Designing a minibinder for a bacterial ABM domain-containing protein

How do we hold on to a surface that is part helix, part loop and part strand? That is the problem this site on a bacterial ABM domain-containing protein poses. Hydrophobic side chains lie among polar groups and exposed backbone, so a binder has to cover the greasy parts while compensating any polar atoms it takes away from water.

Here is the target: MARIVVAGIVEFAPEVRDEALIKGKELIEGAYTEKGCIHYLWTADLNHPGRVVVYEEWECADDLEAHLKGEWYRNMFGHLAQFNIVGAETNKFRIDRKEPVYGKDGIATAYFTDENT

And here is our starting design, a helical minibinder of 81 residues: GELTEEEKSQEFMVFMFRKLSKALKQEAKDLSSKAKSEIGMQLYDLIQELRKAGIEKEEALEILKKAKDELIAKYREIEAQ

Modelled complex:
Amino acid sequence: MARIVVAGIVEFAPEVRDEALIKGKELIEGAYTEKGCIHYLWTADLNHPGRVVVYEEWECADDLEAHLKGEWYRNMFGHLAQFNIVGAETNKFRIDRKEPVYGKDGIATAYFTDENT
Amino acid sequence: GELTEEEKSQEFMVFMFRKLSKALKQEAKDLSSKAKSEIGMQLYDLIQELRKAGIEKEEALEILKKAKDELIAKYREIEAQ
């Protein structure tokens, strides 16, 4: 099964963003204990007051599905309900290919090895 | 273009959760963080059920407001001894 990336943003009122993240640390750590969780990051965007950048990586869709049905996911929404959230957009990406940003010559490239460049 | 059903669901969930979180901040200041989190979890579950049932935003908000008032009152009793 294909690896899944979840990525997006959650917007808080600027004055509560850091508190929401700091007090949510246990919930982030809990998600990392779940089967197939590779990354589970909720991080402050220092260039946008109030913005949190979300990045998650799951071994497969079934592992993400178990997370979405699980208590760590549900508890996160209970936690977030205490803070003034003003927006959110999160999406899932089905990953067909992952390569380092460096080519074999050590030079960073946008092109994958299967693109005949 | 037009929103897909999945995009409509995201818009609904975000709209409803924004209303919920604003209300808890404004109306449940006297409750502990734990109580507010428990209310939040229960109301989030309700929001999901309302979307699943296809209830429009205006009606769903009225239902959410009533459930919120009941849960706040319940947790006030629990915390008051």

Every structure we discuss is a model, and every verdict on binding is a prediction computed from it, not a measurement.

At the outset, the binder's first helix runs along the target's strand and loop and reaches target F77 and A81. Its second helix lies against the target helix, from R74 to Q82. Each trial mutates the best binder so far, which we call the parent sequence, and is judged against it.

1. We begin with V14Y, which ranks worse. In the first helix, binder V14 rests on G87 and A88 of the target strand. Tyrosine may be too bulky for so close an approach, but the variant has no reliable modeled pose in which to check. We keep valine.

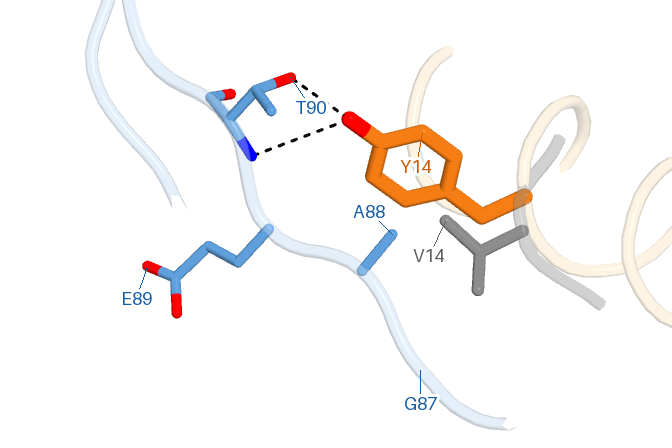
V14Y beside target G87, A88, E89 and T90, with the old side chain gray, the new one orange and target residues blue. Here and below, any dashes link polar atoms that lie close in one sampled model; a bond that most other predictions lack is treated as absent in the text.

2. Q10K/L20P scores below the parent sequence. Binder Q10 hydrogen bonds to the backbone of target T90, and binder L20 touches target A81. Lysine could forfeit that bond, and proline tends to break a helix. The variant cannot be placed with confidence, and either mutation could be responsible.

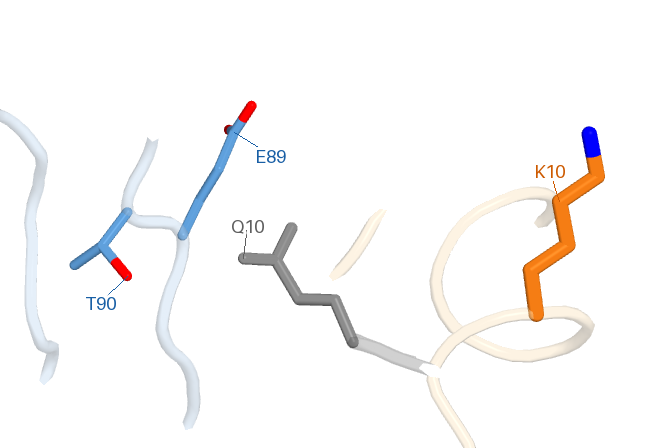
Q10K near target E89 and T90, with the variant laid onto the earlier design's pose.

3. With K25S, predicted affinity increases sharply. The lysine, in the first helix, only grazes target E15, V16 and N84, and the serine only grazes target Q82 and N84. Nearby, binder K22 gains a contact with target N84. Perhaps removing a long, charged side chain lets the helix settle against the loop, though the contacts hardly explain so large an effect. K25S is carried forward.

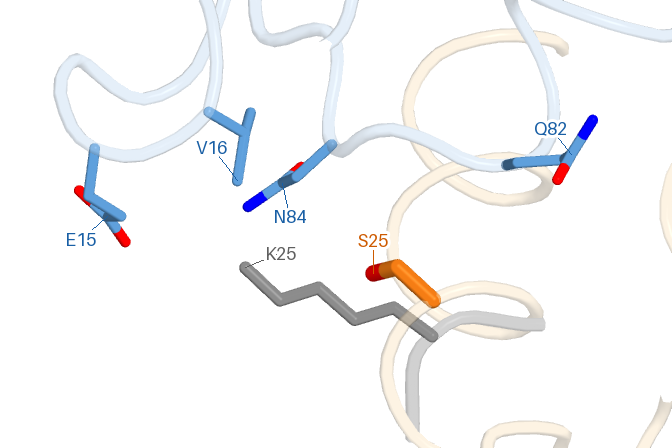
K25S with target E15, V16, Q82 and N84.

4. Next is F17I/Y44F, and it ranks better. At binder position 17, isoleucine keeps target F77 and I85 but gives up L80 and A81. Binder position 44, in the second helix, sheds its hydroxyl and stays on target F77, while binder L20 shifts from target A81 to F77. This suggests a snugger nonpolar cluster around that ring. We cannot divide the credit, and both mutations join the parent sequence.

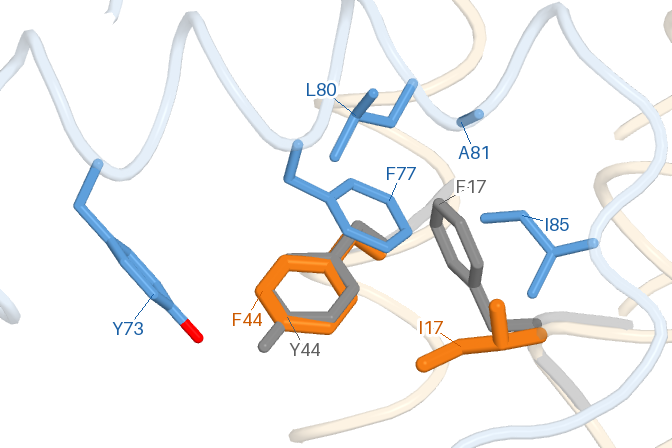
F17I/Y44F with target Y73, F77, L80, A81 and I85.

5. S25D/S37R is predicted to diminish binding. The aspartate leans on target N84, which serine only brushed. In the second helix, binder S37 sits against target G78, and arginine extends that contact to H79. Both mutations put charge into the interface without a salt bridge, which may cost more than the added packing returns.

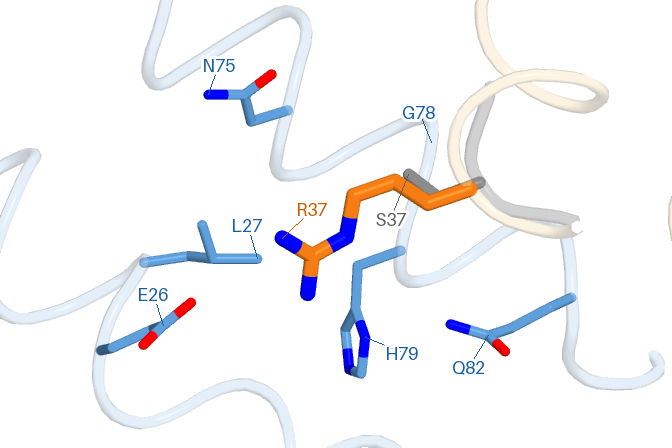
S37R with target E26, L27, N75, G78, H79 and Q82.

6. S33Q ranks worse than the parent sequence. Here this second-helix serine makes only glancing contact with target Q82, and glutamine does little more, skimming target K23 and Q82. Binder R18 and S21 actually gain hydrogen bonds to the target backbone, so the contacts leave this result unexplained.

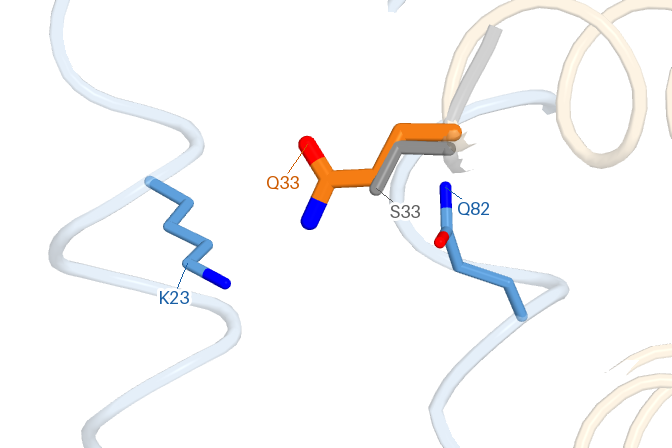
S33Q beside target K23 and Q82.

7. For D45G, predicted affinity decreases. Binder D45, in the second helix, forms a salt bridge with target R74, whereas glycine makes no lasting contact. The missing charge pair is the likely cause, and glycine may also loosen the helix. A new hydrogen bond from binder R18 to the backbone of target V86 apparently does not compensate.

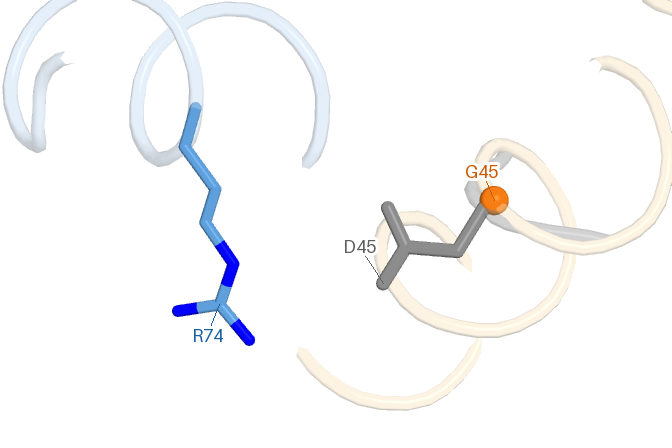
D45G opposite target R74.

8. R18V/K36L ranks about level with the parent sequence. Binder position 18 lies on target V86 before and after, and binder position 36 likewise stays on target Q82. Trading these charges for hydrocarbon may be neutral at both places, or the effects may cancel. The pair is not adopted.

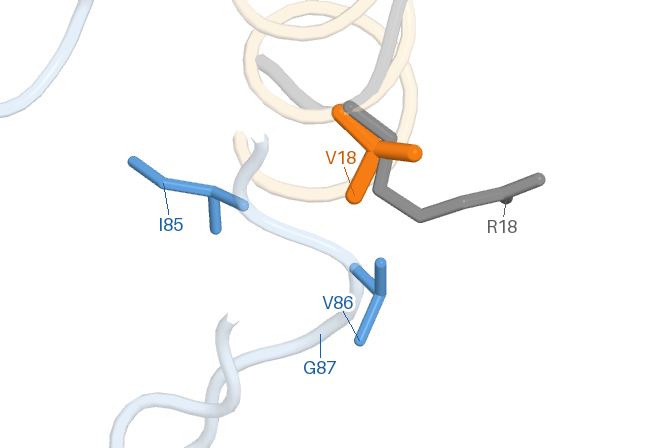
R18V with target I85, V86 and G87.

9. L24F scores far below the parent sequence. Both side chains reach from the first helix to target A81, but with phenylalanine, binder V14 loses target G87, binder L20 loses target F77, and binder S21 loses target A81. Notice how far those losses spread. The rigid ring probably acts as a wedge, lifting the helix out of its seat.

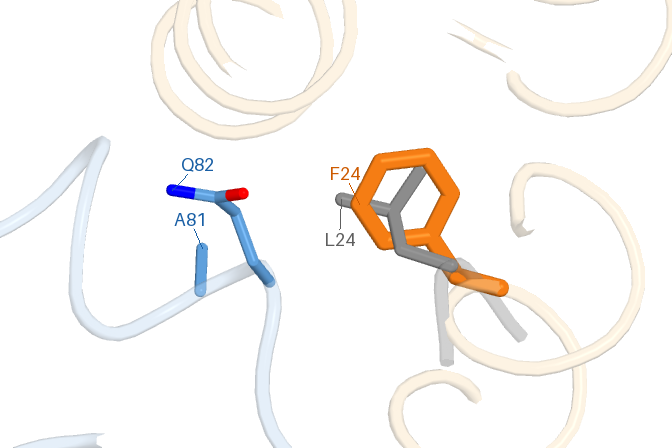
L24F beside target A81 and Q82.

10. R18V alone is predicted to boost binding. Like arginine, valine contacts V86 on the target strand, and a compact, nonpolar side chain plausibly suits that partner better than a flexible, charged one. Looking back, we can infer that K36L offset this gain in trial 8. R18V enters the parent sequence.

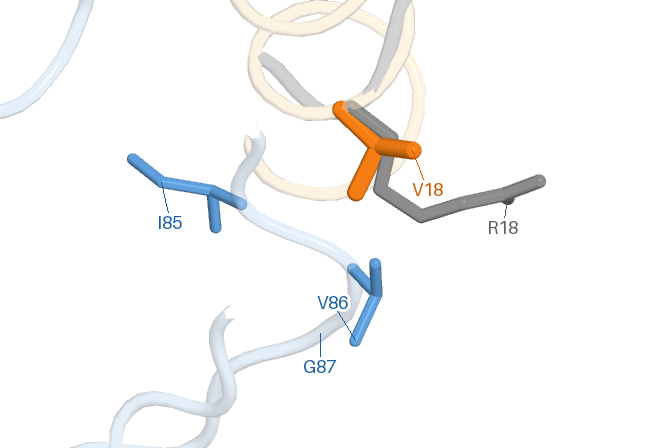
R18V alongside target I85, V86 and G87.

11. Q26K/M41A leaves predicted affinity essentially unchanged. Binder position 26 has no persistent target contact in either form, and at position 41, in the second helix, alanine still touches target R74. Other contacts are traded: binder S37, for instance, leaves target G78 and hydrogen bonds to Q82, while binder S21 loses its bond to the backbone of target F83. The exchanges seem to balance, and we keep neither mutation.

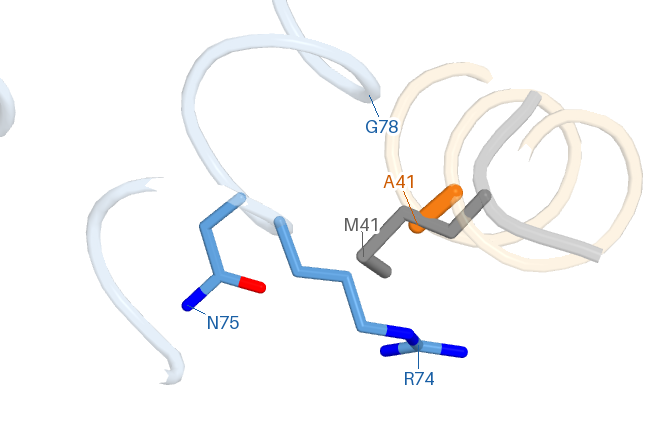
M41A with target R74, N75 and G78.

12. D45A ranks worse. The salt bridge to target R74 disappears, and nothing replaces it. Alanine, unlike glycine, is comfortable in a helix, so the two substitutions together point to the lost carboxylate as the shared problem.

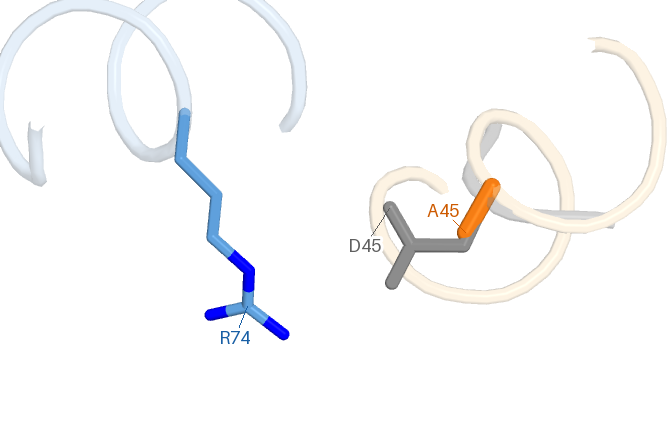
D45A facing target R74.

13. M41A by itself scores about the same as the parent sequence. Contact with target R74 survives, much of the reshuffling from trial 11 recurs, and binder E38 gains a salt bridge to that arginine. Methionine's length appears dispensable, but with no clear gain, M41 stays.

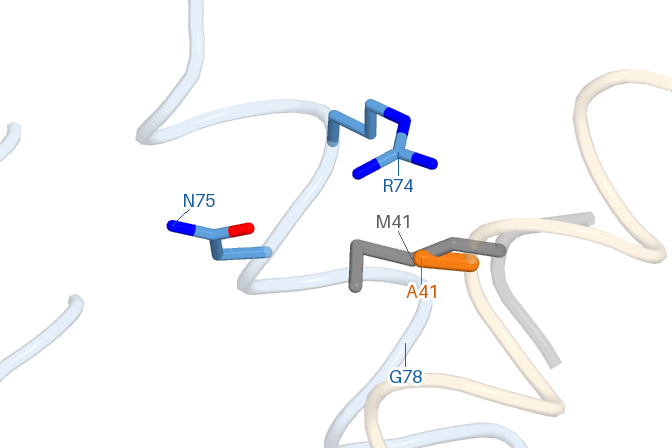
M41A near target R74, N75 and G78.

14. With V14L/K36L, predicted affinity decreases steeply. The leucines keep the old partners, target G87 and A88 for position 14 and target Q82 for position 36. However, binder Q10 and S21 lose their hydrogen bonds to the backbone of target T90 and F83, respectively. Extra bulk at 14 may push the helix off the strand, which would fit V14Y, but K36L is already suspect and may share the blame.

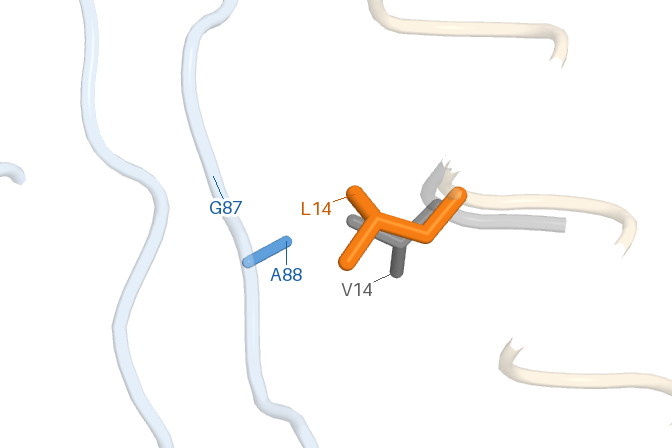
V14L over target G87 and A88.

15. S37D ranks far worse. Aspartate remains against target G78 and hydrogen bonds to target Q82, but binder S33 loses its own bond to that glutamine. Binder S21 also loses its bond to target F83, and packing on target N84 passes from binder K22 to S21 and S25. A larger, charged group may be hard to accommodate where the helices meet.

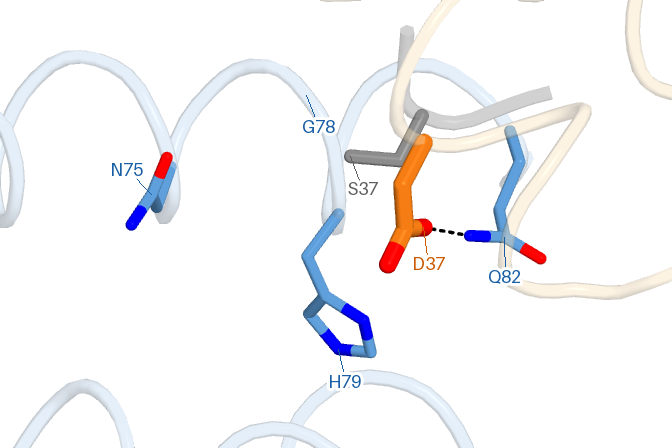
S37D with target N75, G78, H79 and Q82.

16. V18I roughly ties with the parent sequence. Isoleucine keeps target V86 and also reaches G87, but binder V14 loses that glycine, and binder S21 loses its bond to target F83. The extra carbon seems merely to redistribute contact, so valine remains.

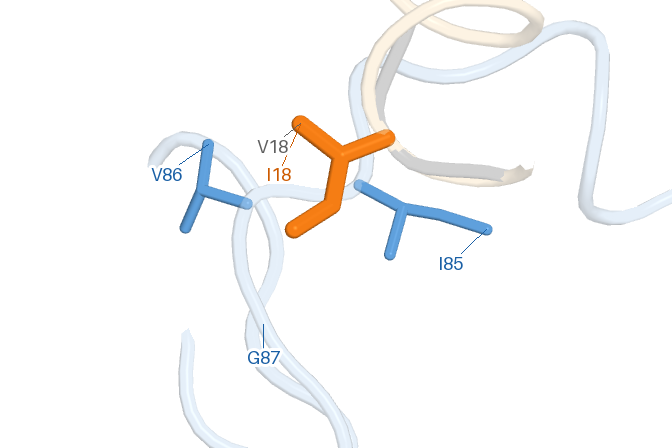
V18I with target I85, V86 and G87.

17. S37L is predicted to diminish binding greatly. Leucine adds target H79 to the existing contact with G78, while the hydrogen bonds from binder S21 to target F83 and from binder S33 to target Q82 both vanish. Aspartate and leucine each fare badly here, and the pair containing arginine also ranks worse, so size is a likelier common cause than charge.

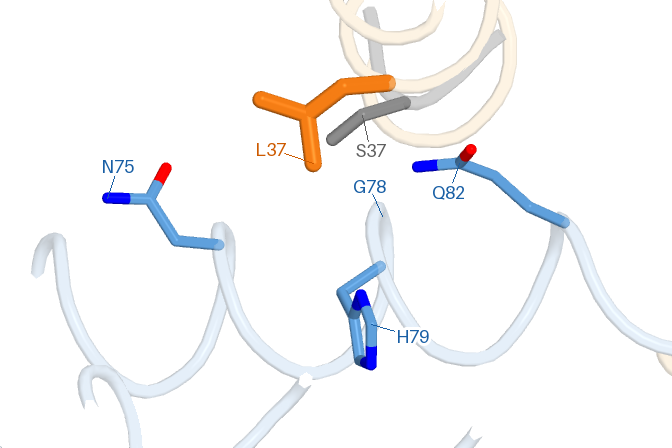
S37L with target N75, G78, H79 and Q82.

The best design overall is the one from trial 10, carrying F17I/R18V/K25S/Y44F. It ranks far better than the start, and its interface is predicted with confidence.

Here is its sequence: GELTEEEKSQEFMVFMIVKLSKALSQEAKDLSSKAKSEIGMQLFDLIQELRKAGIEKEEALEILKKAKDELIAKYREIEAQ

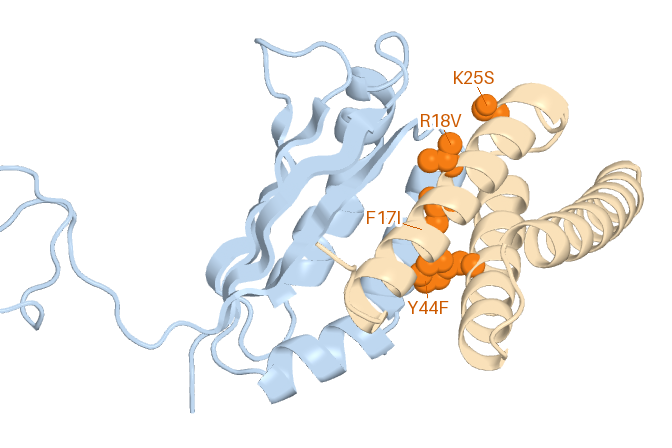
The whole final complex, with the target pale blue, the binder pale orange and the side chains of F17I/R18V/K25S/Y44F as orange spheres.

So what does this target want? The predictions favor compact hydrophobic side chains along its strand, with binder V14 on target G87 and A88, and valine or isoleucine at binder position 18 on target V86. They favor a nonpolar cluster of binder I17, L20 and F44 around target F77, leucine at 24 against target A81, and small serines at binder positions 25 and 37.

Polar contacts frame this modeled core. Binder Q10 bonds to the backbone of target T90, binder S21 to the backbone of target F83 and I85, and binder S33 to target Q82, while an acid at binder position 45 pairs with target R74.

The predictions argue against removing that acid, placing lysine at 25, or adding bulk at 14, 24 or 37, and less directly against leucine at 36. When a larger side chain offers you a new contact, check what the rest of the interface gives up to make room for it.